Client: The target is a PrcB C-terminal domain-containing protein from Mediterraneibacter: MERKKQSMWKTFALAFCLLLSLEAGGCVRQEKKNSEQHELEIKVVTEEAIPEELMSLIEKNKKTPFRLTFADQGKLYLAEGYGEQKTTGYSVEVDRLCETQETVYIHTGLLGPEKGEEKKEIATYPYVVVELEETEKNIRFE

The starting nanobody, numbered sequentially, is: QVQLVESGGGLVQAEGSLRLSCLVSGDTSSGYRRGWYRQAPGKQREFVARIDLLGIARYADSVRGRFTISKDNSKKTLYLQMGSLQPEDTAVYYCRLRRGGDYWGQGTQVTVSS

Computed backbone of the complex, before any changes:
């Protein structure tokens, strides 16, 4: 669920600057300071634990890269897939999961087969699902 | 700081078995690929086995069917069960964790006598 915060702020700022000054370079553009970021525990969800509706969405989207969020029973699931790969041996790592007061950030990466690993030349569709407690924060895949 | 400590190596006769352990300290996440590599004298370090965050295991051709990788997240330990050992399996075995980059243990010696 996306929040409509930016629309409200613009409206408020316009109303405030109603009549007195157009020299309002006094709106010091506060550069976004690095918000305090708190690392979250990375809880990866096994295929059998993925909610059925989310699993259906993953199957529908799997052939190309995708990013999904899905809320179910007090949990929020973040899913990222990397589309079709030509062989076995690919998987997705989650190398950062953190939050600020307004936003949850997730960063993933695609790992290929190890050198010397047995692999087969068949198409695969690597993805990962991470579970969080449900939140109103924005979700940002980086 | 992540640290990896291997144990369980030793001398064993051909056709014997050993179980290697790798204790992972400083990492409480289950989100990373872990594995075993080995290096025999005069050879390049080579892949043996790895297990992904979902528990899916993969092996080098030379050990498939004889070795089994597993993990116990509650004990923060990675295992390698080695069966049907042959003299060619003699090497220093290294635990590896991939977390953006590679972390390696100091290794444990496995020696298989004929």
């Amino acid at each position: 669920m996306e929040r409509k915060k930016q629309s409200m702020w613009k409206t408020f700022a316009l109303a405030f600057c109603l009549l007195l000054s157009l020299e309002a370079g006094g709106c010091v553009r506060q550069e976004k300071k690095n918000s305090e970021q708190h690392e979250l525990e990375i809880k990866v969800v096994t295929e059998e634990a993925i909610p059925e509706e989310l699993m259906s969405l993953i199957e529908k989207n799997k052939k190309t890269p995708f990013r999904l969020t899905f809320a179910d029973q007090g949990k929020l699931y973040l899913a990222e897939g990397y589309g079709e790969q030509k062989t076995t041996g690919y998987s997705v790592e989650v190398d950062r999961l953190c939050e600020t007061q307004e936003t949850v950030y997730i960063h993933t990466g695609l790992l290929g087969p190890e050198k010397g690993e047995e692999k087969k030349e068949i198409a695969t569709y690597p993805y990962v699902v991470v579970e969080l407690e449900e939140t109103e924060k924005n979700i940002r895949f980086e | 700081q992540v640290q990896l400590v291997e144990s369980g190596g030793g001398l064993v006769q051909a056709e014997g078995s050993l179980r290697l352990s790798c204790l992972v300290s400083g990492d409480t996440s289950s989100g990373y690929r872990r594995g075993w590599y080995r290096q025999a004298p005069g050879k390049q370090r080579e892949f043996v086995a790895r297990i992904d965050l979902l528990g899916i295991a993969r092996y080098a051709d030379s050990v498939r069917g004889r070795f089994t990788i597993s993990k116990d997240n509650s004990k923060k330990t990675l295992y390698l069960q080695m069966g049907s050992l042959q003299p060619e399996d003699t090497a220093v075995y290294y635990c590896r964790l991939r977390r953006g980059g590679d972390y390696w243990g100091q290794g444990t010696q496995v020696t298989v006598s004929s």

Consultant: All structures and changes in binding here are predictions, not measurements.

Client: The first round makes Y32S in CDR1 and R99F in CDR3. Y32 grazes target I42, V94 and D95; R99 has no steady partner. Is the binder predicted to become less sticky?

Consultant: No, stickier, so this becomes the parent. S32 makes no lasting contact, while F99 rests against target D95. The ring may add useful contact surface, though neither mutation is tested alone.

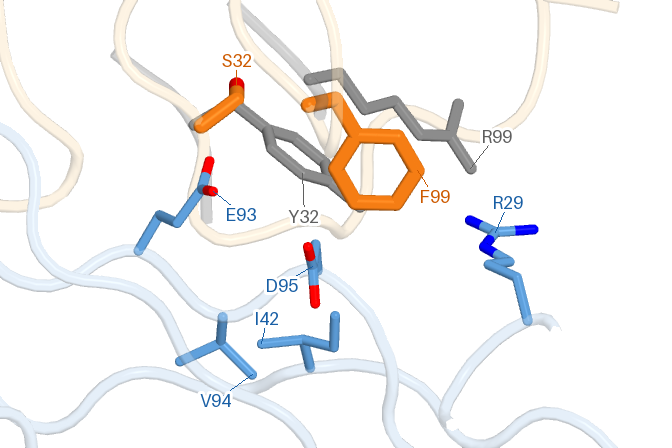
R99F and Y32S near target I42, V94 and D95, with old side chains gray, new ones orange and target residues blue. Only one of the repeated predictions is pictured each time, with dashes for its possible hydrogen bonds; a bond that most other predictions lack is treated as absent in the text.

Client: Next come R34L, R58G and G101R. Only R58, in CDR2, touches the target, at E117. Determine whether predicted binding rises.

Consultant: Yes, it rises, and all three carry forward. The new residues make almost no contact, but binder G100 gains a backbone hydrogen bond to target E93, while binder R50 loses one to target G89. Any benefit seems indirect.

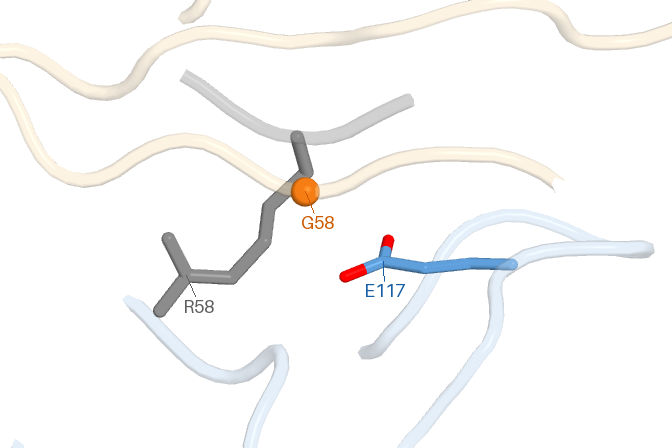
R58G beside target E117.

Client: Now D52S, F99I and G100R. CDR2's D52 sits against target S91, F99 against target I42 and D95, and G100 has that E93 bond. Is modelled binding worse or better?

Consultant: Much worse. R100 forms a salt bridge with target D95, but S52 only brushes S91, I99 leaves I42, and binder R98 trades its salt bridge with target E93 for one with E114. Those losses probably outweigh the new pairing.

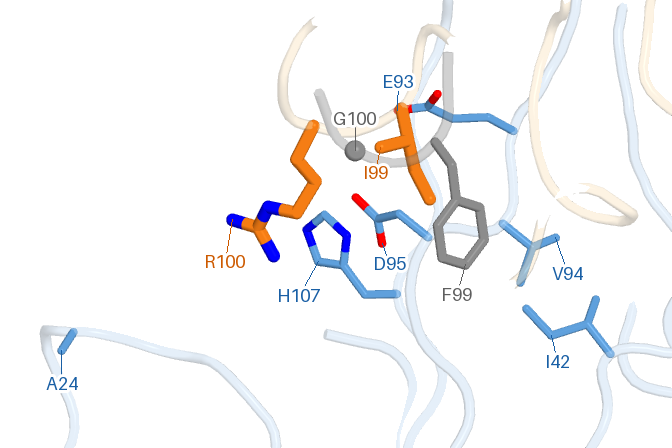
F99I and G100R near target I42, E93 and D95.

Client: Take R50S, R96N and G100K. R50 in CDR2 pairs with target E117, R96 in CDR3 with target E114, and G100 bonds to target E93. Is the computed grip weaker?

Consultant: Yes, weaker. Both salt bridges vanish, as does binder R98's with E93, and K100 merely leans on target D95. This acidic loop of the target likely needs positive partners.

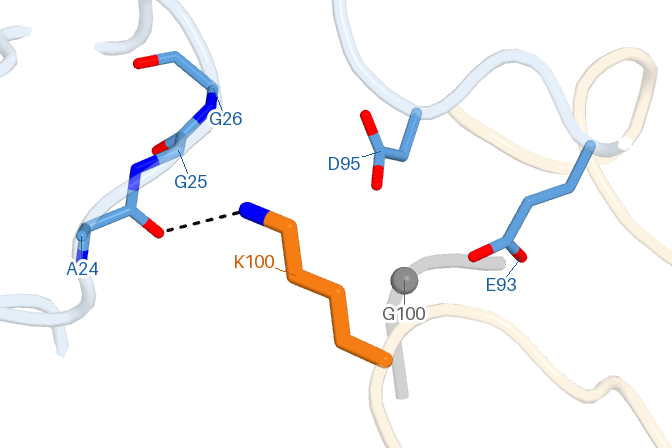
G100K near target E93 and D95.

Client: R50D, D52S and F99L alter residues touching target E114 and E117, S91, and I42 and D95, respectively. Does predicted binding rise?

Consultant: No, it falls sharply, and no reliable binding arrangement emerges. An aspartate facing two glutamates would plausibly be repelled.

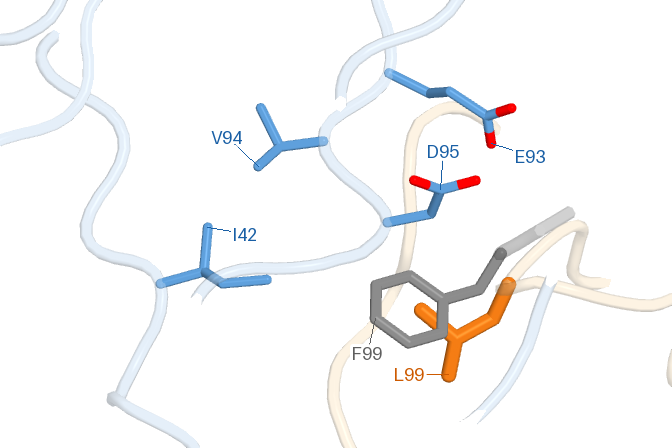
F99L, laid onto the parent's pose, near target I42 and D95.

Client: Consider G31K, R50Y and D52S. CDR1's G31 bonds backbone to backbone with target V94, R50 pairs with target E117, and D52 meets target S91. Worse or better in the prediction?

Consultant: Far worse. K31 reaches target I42 instead of V94, Y50 hydrogen-bonds to target G89 and E117, and S52 hardly reaches S91. Neutral hydrogen bonds may be a poor substitute for the salt bridge.

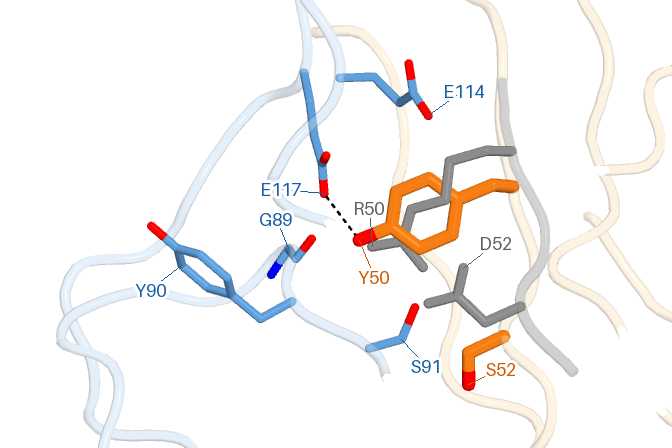
R50Y and D52S near target G89, S91, E114 and E117.

Client: With R50E, Y59K and F99V, is the binder expected to be less sticky? R50 pairs with target E117, CDR2's Y59 shares a backbone bond with target E118, and F99 touches target I42 and D95.

Consultant: Yes, much less, and its placement is uncertain. As with R50D, charge repulsion is a reasonable suspect.

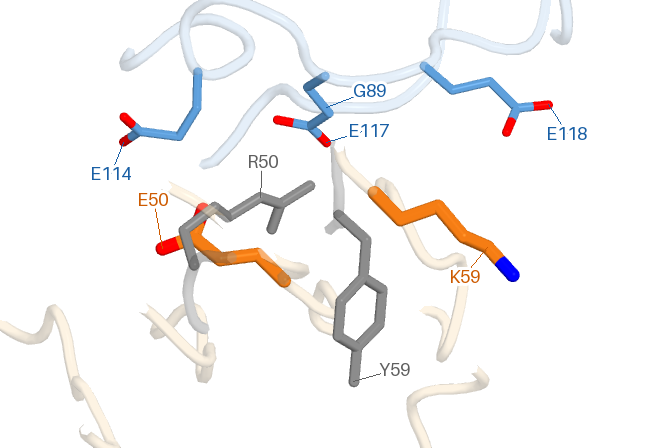
R50E and Y59K near target E114, E117 and E118.

Client: Then S30G, D52N and L54Y. S30 hydrogen-bonds to target I42's backbone, D52 meets target S91, and CDR2's L54 skims target V44, V45, T46 and Y127. Determine whether modelled binding rises.

Consultant: No, it stays about flat, so the parent remains. G30 loses the bond and N52 stays against S91. Y54 covers target V44, T46 and V128 and bonds to the backbones of V45 and V129. Gains and losses may cancel.

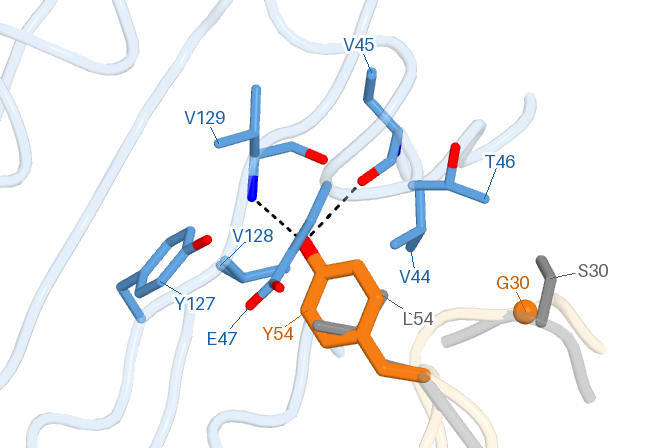
L54Y and S30G near target V44, V45, T46, V128 and V129.

Client: How about D52E, L53V and R98N? D52 touches target S91, L53 target V44 and E93, and R98 lies on target L111 while pairing with E93. Is predicted binding worse or better?

Consultant: Considerably worse. E52 keeps S91, V53 keeps V44 and N98 keeps L111, but both contacts with E93 disappear. Losing the positive charge beside that glutamate probably contributes.

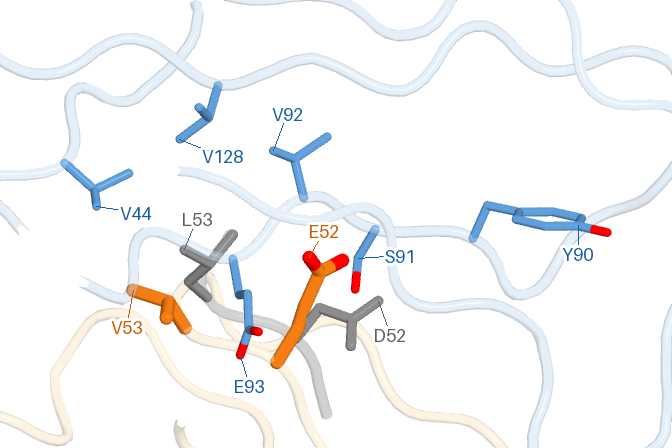
L53V and D52E near target V44, S91 and E93.

Client: D52Y, Y59R and R98N change the partners of target S91, E118's backbone, and E93 and L111, respectively. Does the modelled binder become less sticky?

Consultant: Yes, drastically, with no dependable pose. Tyrosine may crowd the space by S91, and asparagine cannot form a salt bridge.

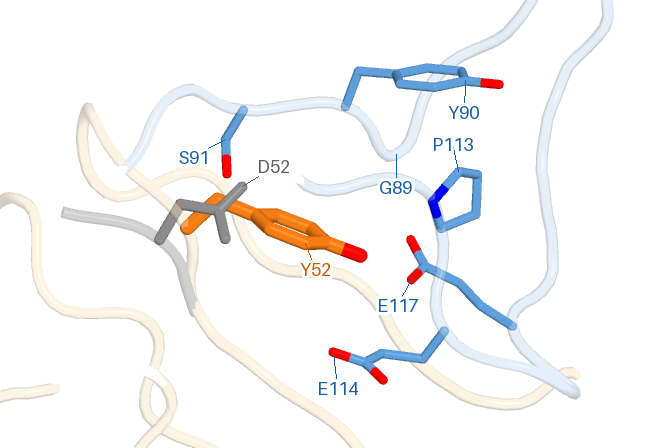
D52Y, laid onto the parent's pose, near target G89, Y90 and S91.

Client: Next are S29F, G31V and I56V. Only G31 has a steady contact, its backbone bond with target V94. Does computed binding rise?

Consultant: Yes, it rises, giving a new parent. V31 nestles against target I42, although the V94 bond and binder S30's bond to I42 go. F29 and V56 find no steady partner. Hydrophobic contact may help, but the credit belongs to the set.

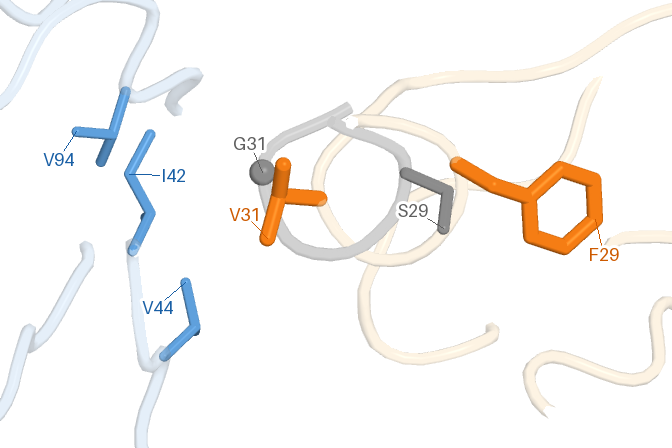
G31V and S29F near target I42, V44 and V94.

Client: Now D52W, L54R and Y59M. In this parent, D52 hydrogen-bonds to target S91, L54 touches target T46, and Y59 bonds to target E118's backbone. Worse or better, as modelled?

Consultant: Much worse. W52 spreads over target G89, Y90 and S91 without the hydrogen bond, R54 bonds to target Y127, and M59 keeps the backbone link. Binder V31 leaves target I42, so the added bulk may shift the fit.

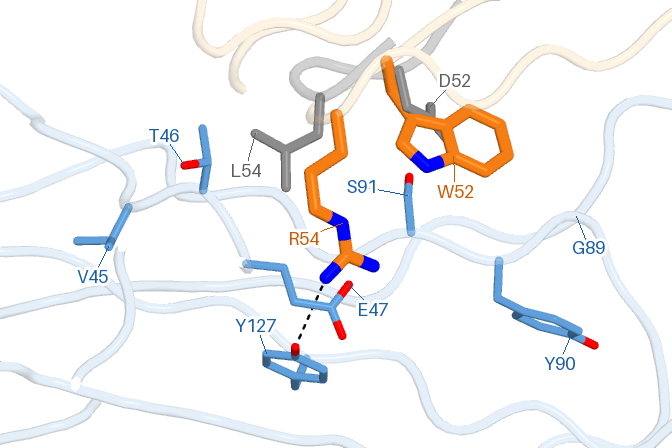
D52W and L54R near target G89, Y90, S91 and Y127.

Client: R96F and G100D replace a salt bridge partner of target E114 and a backbone partner of target E93. Is the predicted hold looser?

Consultant: Yes, looser. F96 only grazes E114, D100 has no steady contact, and binder R98 switches from E93 to E114. Removing positive charge and adding negative charge likely suits this acidic surface poorly.

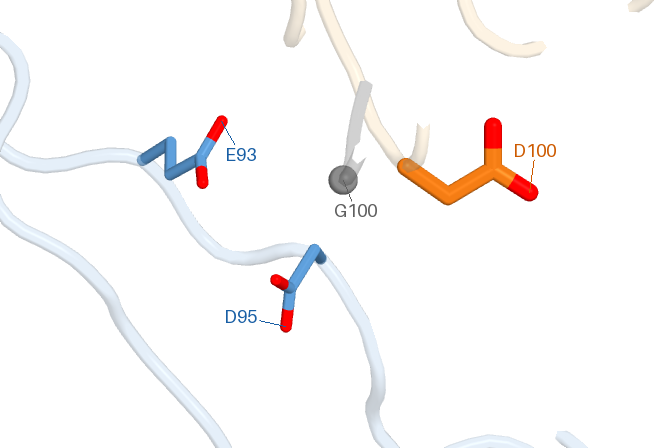
G100D near target E93 and D95.

Client: Consider V31G, G58N and R101K. V31 touches target I42, G58 skims target E117, and R101 has no steady partner. Determine whether expected binding rises.

Consultant: No, it falls steeply. G31 regains target V94, N58 bonds to target E117 and E118, and K101 stays unengaged. However, V31's I42 contact goes, and binder Y59 and R64 lose their contacts with E118. The new bonds apparently fail to compensate.

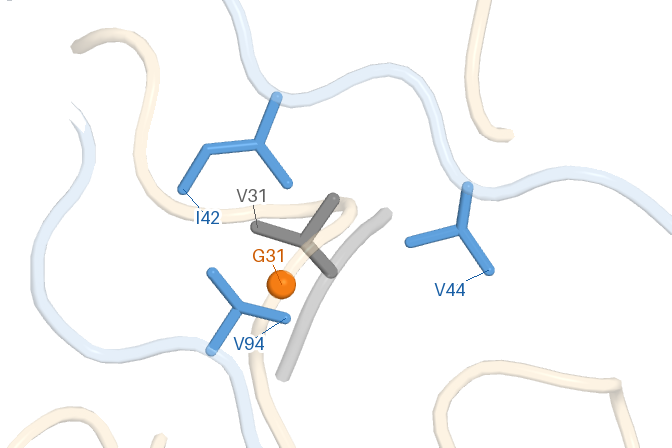
V31G near target I42, V44 and V94.

Client: What of R98P and G100A? Both old residues engage target E93, and R98 also touches target L111. Is predicted binding worse or better?

Consultant: Far worse. Those contacts all go, P98 just brushes target E114, and binder F99 leaves target I42. Proline's rigidity and the loss of glycine's flexibility may reshape CDR3.

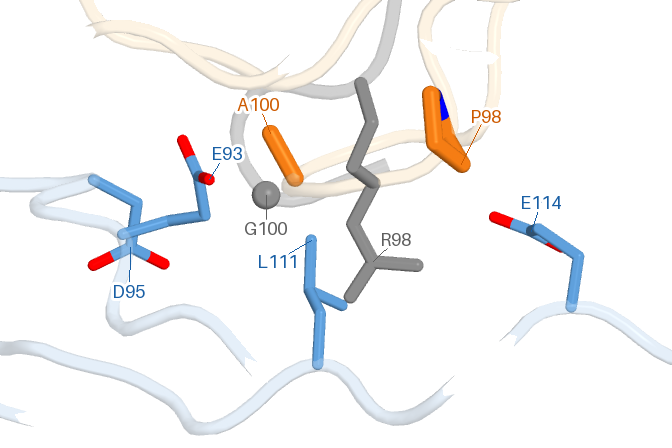
R98P and G100A near target E93, L111 and E114.

Client: Take D52N, R98I and F99H. The old residues engage target S91, E93 and L111, and I42 and D95, respectively. Is the binder predicted to be less sticky?

Consultant: Yes, less sticky. N52, I98 and H99 still touch S91, L111 and D95, but the S91 hydrogen bond, E93 salt bridge and I42 contact are gone. Contact alone seems insufficient without matching chemistry.

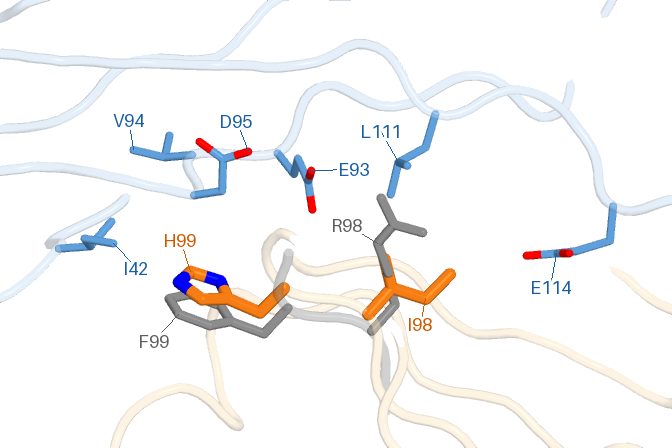
F99H and R98I near target I42, E93, D95 and L111.

Client: Which design is best overall?

Consultant: The one carrying S29F, G31V, Y32S, R34L, I56V, R58G, R99F and G101R, predicted to bind far better than the start: QVQLVESGGGLVQAEGSLRLSCLVSGDTFSVSRLGWYRQAPGKQREFVARIDLLGVAGYADSVRGRFTISKDNSKKTLYLQMGSLQPEDTAVYYCRLRFGRDYWGQGTQVTVSS

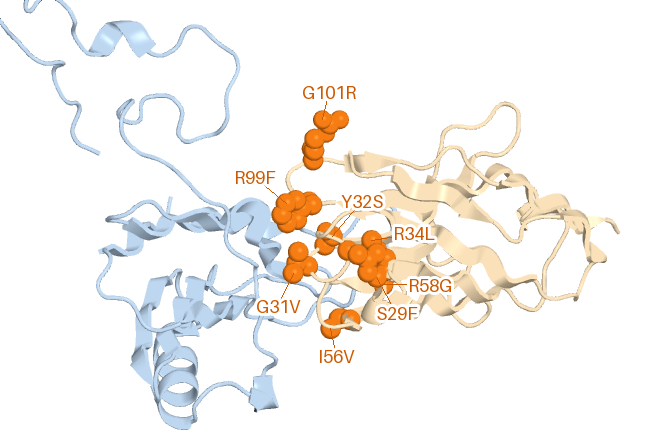
The final complex, target pale blue and binder pale orange, with side chains that differ from the start as orange spheres.

Client: What does this target want from a binder?

Consultant: The predictions favor positive side chains facing its glutamates: binder R33 and R96 at E114, R50 at E117, R64 at E118 and R98 at E93. Binder R33 also hydrogen-bonds to target G89, S91 and G112, and binder Y37 to E114, though R33, Y37 and R64 are never varied.

They also favor hydrophobic cover, with binder V31 and F99 on target I42, and L53 on target V44. Position 52 suits a compact aspartate bonding to target S91, with asparagine tolerated in one combination. Position 100 suits glycine, whose backbone reaches target E93.

Avoid acids at binder position 50, bulky rings at 52, and giving up R96, R98 or G100. Since mutations always come in groups, each preference is an inference.